# A nanobody against an arachnid Ig-like domain

The surface that the nanobody covered was a patch of strands and loops, where aromatic side chains lay near acidic ones. It belonged to an arachnid Ig-like domain-containing protein, possibly a single domain of a larger chain.

Target: MRMHALLVPALRLAKLDVSSAVIRGEPAWLNCSYTLEGDELYSVKWYKNNVEFYRFLPTDRPPGQKYDLQGVYVDLDQSVEGYVYLKRTDLNTEGVYRCEVSAEAPSFQTVREEKEVRVYGKSL

Starting nanobody: DVQLVESGGGLVQPGGSLRLSCAASGRTFSTRTMGWFRQAPGKEREFVVAINRRGETGDAVSLEGRFTISRDNAKNTVYLQINSLRPEDTAVYYCASADLSAGSGRIPVKVADYWGQGTLVTVSS

Here is the predicted structure of the unmutated complex.
């Protein structure tokens, strides 16, 4: 019988990033990078103001799903894992965005980070 | 930490086929998602096809299945088979690598962290 790998490093979130400027009416992106450290990925989820709008489950077919949320216009064809493409933005896009990554066995850990996103208007 | 070198580009006639190779060195090749992009003159770099560490693949739907990716982890090499070549396939083809653990379907340009220098494919009539 093998010993459990008790010293295996755990899942960690490496980086949470967004487009350098979110400009009203233009597209934007969100990126949540993570290191599994020997775990298998269970899910990646994105929330705006605590409302889930995107999840990626590797075992689902298709693995990516989106949920309608005003101001958040996900393009699933251009999104994968923790990377989400918003095909357009508006004033309702502004809010607190949270990425949540969950691993399967052996760790079953969940890690999360959040970042405030502000939306800027074009001057005309 | 990852170096990617493409080869196999050249001049081909319409309707022909071509096989590109991408040799990878450095980091653990077998755990990364690998893909091919292309850039035609005056156009933005566009996604062609990707293969994840489990061998699952995805391609750009507009390419009508003419582009097939494969990988050989023993040789740290990724291949692109291009069939039924058309003049609009003329481009520099780039190999790319991304730290995607389970994704399939595509590699967003901003997620690709290592790139080759490219190999030119010219399709002439």

The structures and binding effects described here were computed, so they are plausible estimates rather than measurements. Numbering runs sequentially along each chain, without an antibody scheme. Each candidate carried edits to the nanobody and was compared with the parent, the best design up to that point.

## CDR3 around the target's Glu81 and Tyr83

The first edit was glycine 103 to lysine, at a CDR3 residue whose backbone hydrogen-bonded to the target's Glu81. The candidate matched the parent in silico and was not kept. The lysine found no steady partner, while the binder's Ala102 gained the target's Phe56 and its Leu100 lost Val80, perhaps an even trade.

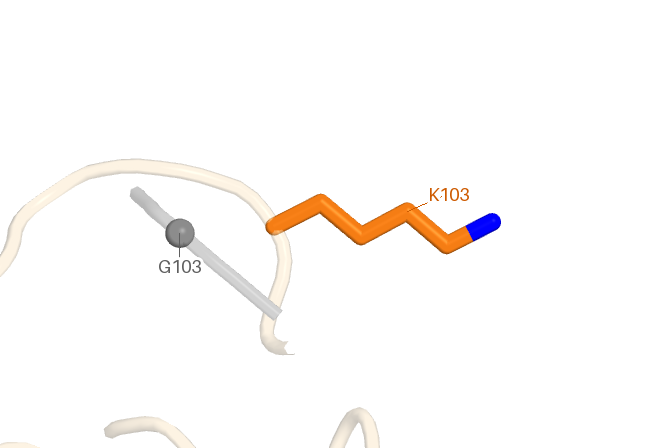
Glycine 103 to lysine, with no target residue near enough to draw; close-ups show old side chains in gray, new ones in orange and the target in blue. The close-ups each come from a single predicted structure, whose polar contacts are dashed; the description keeps to bonds found in a majority of the models.

Lysine 110 to leucine replaced a side chain lying against the target's Trp29. Predicted performance was about level, so the lysine stayed. Leucine only grazed the target's Tyr83, suggesting that the Trp29 contact was dispensable.

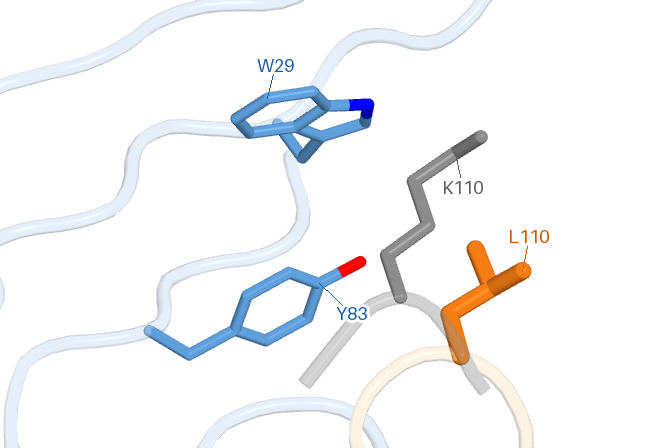
Lysine 110 to leucine, beside the target's Trp29 and Tyr83.

Next door, valine 111 to aspartate changed a residue resting on the target's Tyr83. This candidate underperformed badly in silico, and no reliable binding pose emerged. A carboxylate is costly to strip of water, and an aromatic face probably offered little in return.

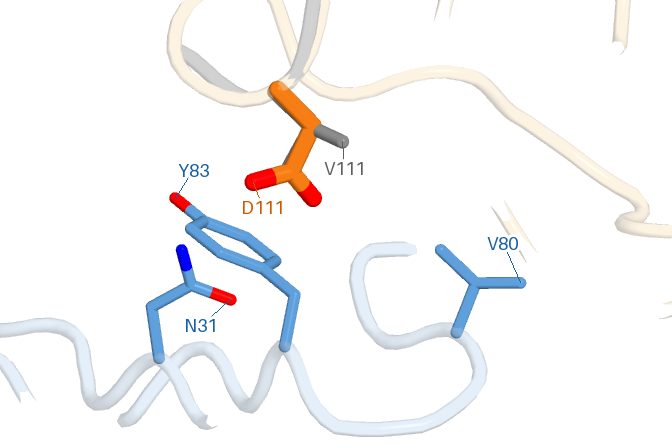
Valine 111 to aspartate, overlaid on the parent's pose near the target's Asn31, Val80 and Tyr83.

Valine 111 to proline altered the same Tyr83 contact. It too underperformed heavily in silico, with its placement uncertain. Proline is nonpolar, but it restricts the backbone and lacks an amide hydrogen, so loop shape likely mattered as well.

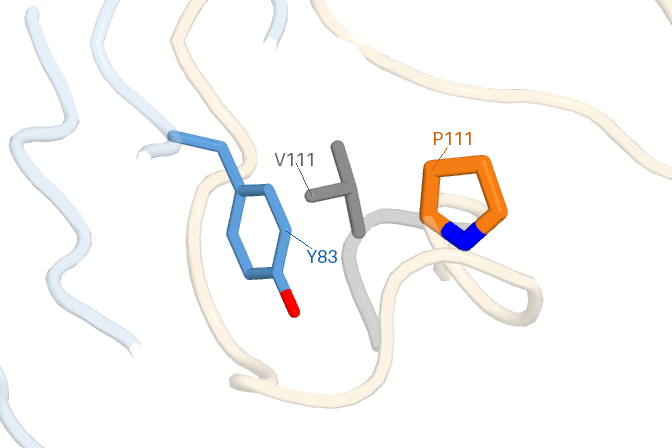
Valine 111 to proline, overlaid on the parent's pose by the target's Tyr83.

Leucine 100 to tyrosine enlarged a side chain nestled against the target's Val80 and Glu81. In silico, the parent outperformed it by a wide margin. The candidate could not be placed with confidence, perhaps because the rigid ring did not fit the leucine's space.

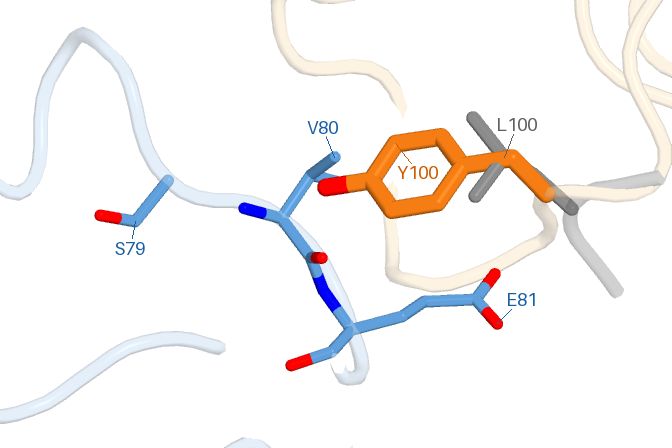
Leucine 100 to tyrosine, overlaid on the parent's pose near the target's Ser79, Val80 and Glu81.

Three edits then came together: leucine 100 to isoleucine, alanine 102 to threonine and serine 104 to leucine. Leu100 had touched the target's Val80 and Glu81, Ala102 had met Pro58 and bonded through its backbone to Glu81, and Ser104 had no regular partner. The trio underperformed in silico and gave no trustworthy pose. Branching near the backbone may have strained the loop, but no single edit could be blamed.

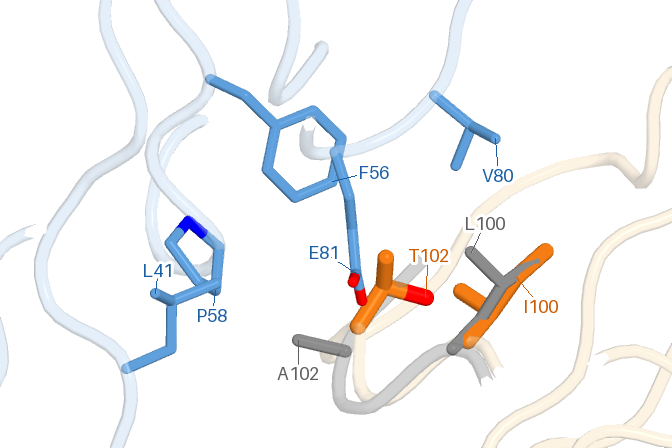
Leucine 100 to isoleucine and alanine 102 to threonine, among the target's Leu41, Phe56, Pro58, Val80 and Glu81.

## Along the target's loop from Asp77 to Val80

Proline 108 to glycine removed a ring that sat on the target's Val80 and Tyr83. The candidate underperformed severely in silico and had no dependable pose. Glycine presumably gave up both nonpolar contact and loop stiffness.

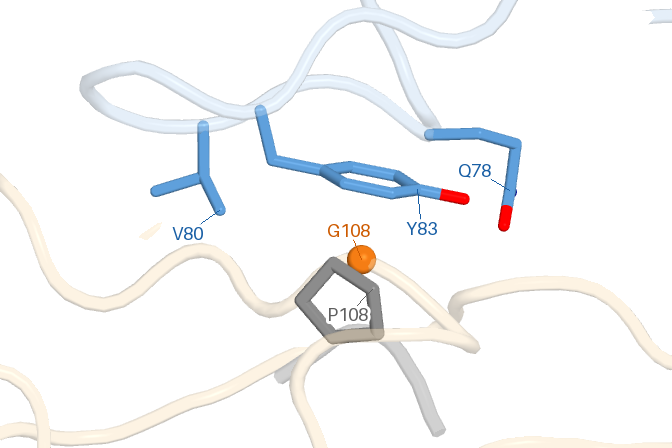
Proline 108 to glycine, near the target's Gln78, Val80 and Tyr83.

Another candidate combined glutamate 56 to tryptophan in CDR2, serine 104 to aspartate and arginine 106 to threonine. Glu56 had brushed the target's Arg61, Ser104 had no lasting contact, and Arg106 had skimmed Asp77, Gln78 and Val80. The set underperformed in silico, leaving the pose unresolved. A more negative loop may have suited this acidic stretch poorly, though the edits were not separated.

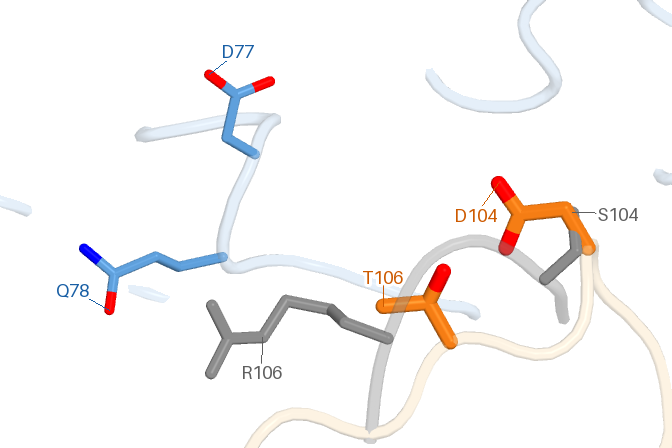
Serine 104 to aspartate and arginine 106 to threonine, near the target's Asp77 and Gln78.

Proline 108 to glutamate revisited the contact with the target's Val80 and Tyr83. The parent far outperformed this candidate in silico, and no convincing complex formed. Taken with the glycine result, this suggested a need for proline's rigid, nonpolar ring.

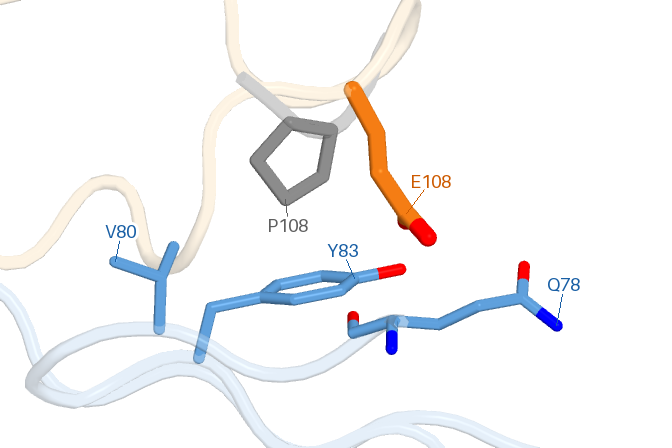
Proline 108 to glutamate, overlaid on the parent's pose by the target's Gln78, Val80 and Tyr83.

## The middle of CDR3, near the target's Glu40 and Glu81

Glycine 105 to aspartate changed a residue with no steady target contact. It outperformed the parent in silico and took its place. The aspartate had no partner either, but the binder's Ser101 now met the target's Tyr34, Ala102 leaned on Glu81 and Ser104 hydrogen-bonded to Glu81, while Pro108 left Tyr83. The benefit was probably indirect, through loop shape.

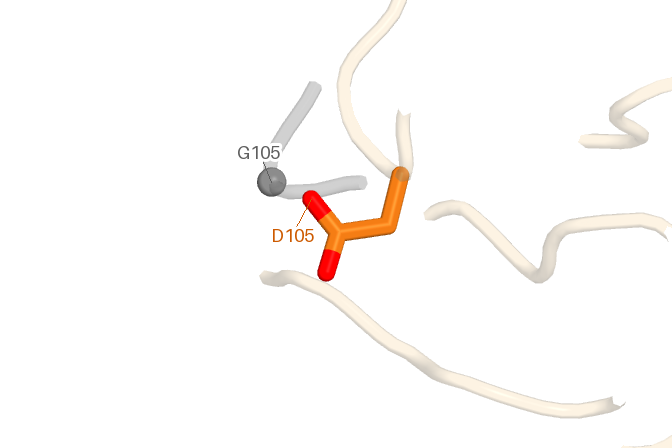
Glycine 105 to aspartate, with the old binder overlaid on the new pose and no target residue close enough to draw.

Serine 101 to isoleucine came with glycine 103 to serine and arginine 106 to valine. Ser101 had hydrogen-bonded to the target's Tyr34 and Glu81, Gly103 to Glu81, and Arg106 to the backbone of Asp77 and Ser79. Together the edits underperformed in silico. The pose shifted, and although Ile101 reached the target's Leu36, Val106 only grazed Val80 and Ser104 lost Glu81. The missing hydrogen bonds may have outweighed the added packing.

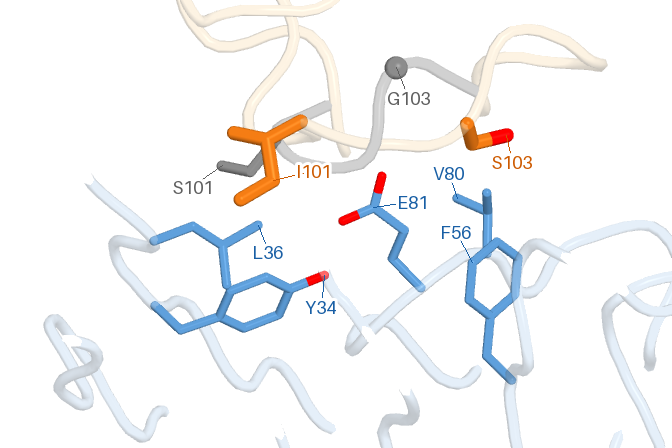
Serine 101 to isoleucine and glycine 103 to serine, with the target's Tyr34, Leu36, Phe56, Val80 and Glu81.

Alanine 102 to lysine lengthened a residue that touched the target's Leu41 and Glu81 and made a backbone bond to the latter. Outperforming in silico, this candidate became the parent. The lysine formed a salt bridge with the target's Glu40, and in a shifted pose the binder's Glu56 paired with the target's Arg61. These charge pairs apparently outweighed several lost contacts and the approach of the binder's Arg54 to the similarly charged Arg61.

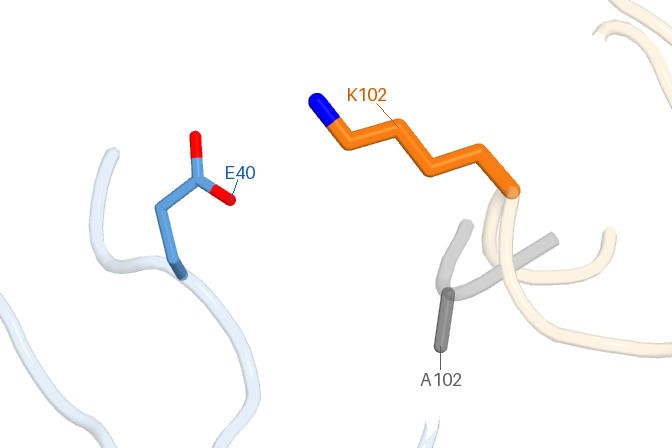
Alanine 102 to lysine by the target's Glu40, with the old binder overlaid on the new pose.

## Across the patch, from the target's Trp29 to Phe56

Aspartate 59 to tyrosine in CDR2 accompanied serine 104 to alanine and valine 111 to isoleucine. Asp59 had lightly touched the target's Asp77, Ser104 had hydrogen-bonded to Glu81, and Val111 had rested on Tyr83. The combination outperformed the parent in silico, and all three edits were carried forward. Tyr59 still grazed Asp77, Ala104 made only faint contacts, Ile111 kept Tyr83, and the binder's Val109 gained a backbone bond to Gln78. Relief of repulsion near Asp77 or fuller packing on Tyr83 could have helped, but neither was isolated.

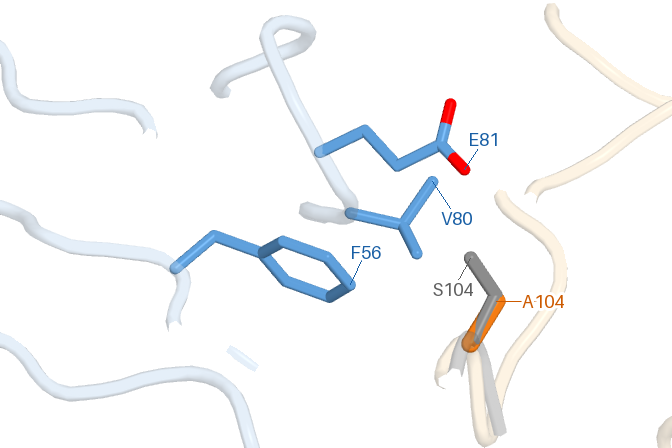
Serine 104 to alanine, near the target's Phe56, Val80 and Glu81.

Lysine 102 to alanine reverted the residue paired with the target's Glu40. The reversion underperformed in silico. Alanine recovered its old contacts, but the salt bridge vanished, as did backbone bonds from the binder's Gly103 to Arg61 and Val109 to Gln78. The lysine thus seemed to hold the wider loop in position.

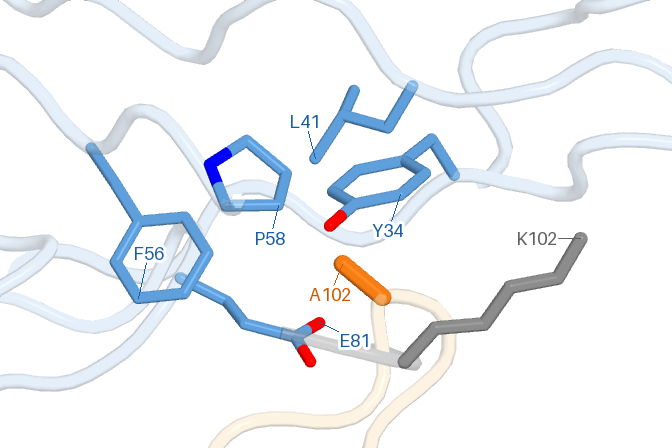
Lysine 102 to alanine, with the old binder overlaid on the new pose near the target's Tyr34, Leu41, Phe56, Pro58 and Glu81.

Lysine 110 to tryptophan replaced a side chain now lying on the target's Trp29 and Tyr83. In silico it underperformed, and the lysine was retained. Tryptophan added the target's Val84 and Tyr85 and a hydrogen bond to the Gln78 backbone, but the binder's Gly103 lost Arg61 and Pro108 lost Tyr83. Its bulk may have displaced more useful contacts.

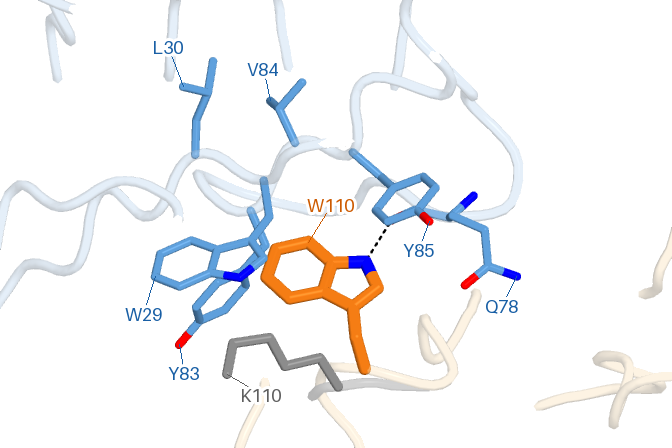
Lysine 110 to tryptophan, among the target's Trp29, Gln78, Tyr83, Val84 and Tyr85.

Serine 101 to glycine trimmed a residue that bonded to the target's Glu81 through both backbone and side chain. The candidate outperformed its parent in silico and was kept. The backbone bond survived, and the binder's Lys102 gained packing on Pro58 and a salt bridge to the target's Glu104. Glycine's flexibility plausibly let the lysine settle between two acids.

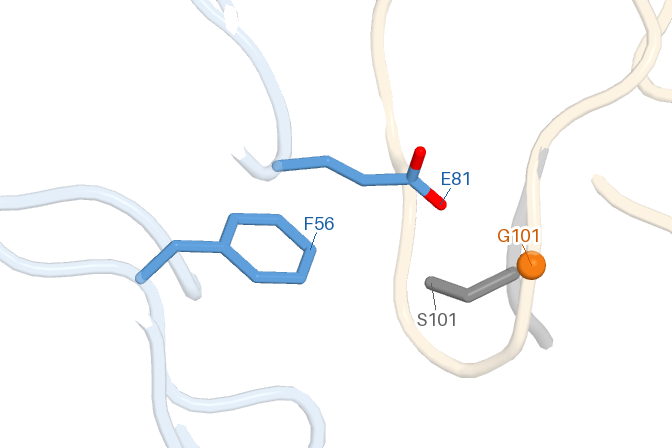
Serine 101 to glycine, beside the target's Phe56 and Glu81.

## What the target wants from a binder

That last candidate was the overall best and far outperformed the starting nanobody in silico, with a confidently predicted interface. It carried Tyr59, Gly101, Lys102, Ala104, Asp105 and Ile111.

Final nanobody: DVQLVESGGGLVQPGGSLRLSCAASGRTFSTRTMGWFRQAPGKEREFVVAINRRGETGYAVSLEGRFTISRDNAKNTVYLQINSLRPEDTAVYYCASADLGKGADRIPVKIADYWGQGTLVTVSS

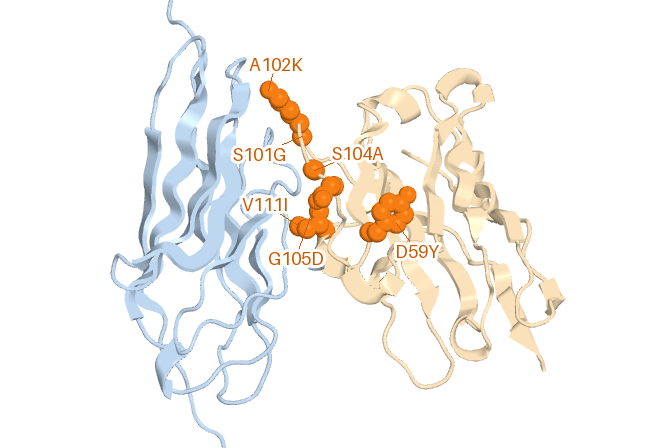
The final complex, with the target in pale blue, the binder in pale orange and side chains that differ from the start as orange spheres.

The predictions favored a compact nonpolar cover for the target's Val80 and Tyr83, made of the binder's Leu100, Pro108 and valine or isoleucine at 111. Around it they favored complementary charges, above all the binder's Lys102 between the target's Glu40 and Glu104. In the final model, the binder's Glu56 also paired with Arg61 and its Arg106 with Asp77. Glycine at 101 and aspartate at 105 seemed to help through loop shape, while the backbone at 101, 103 and 109 bonded to the target's Glu81, Arg61 and Gln78, respectively.

The predictions disfavored acids at binder positions 108 and 111, glycine at 108, proline at 111, and the large aromatics tried at 100 and 110. Added contact counted for little when it appeared to disturb the rest of CDR3.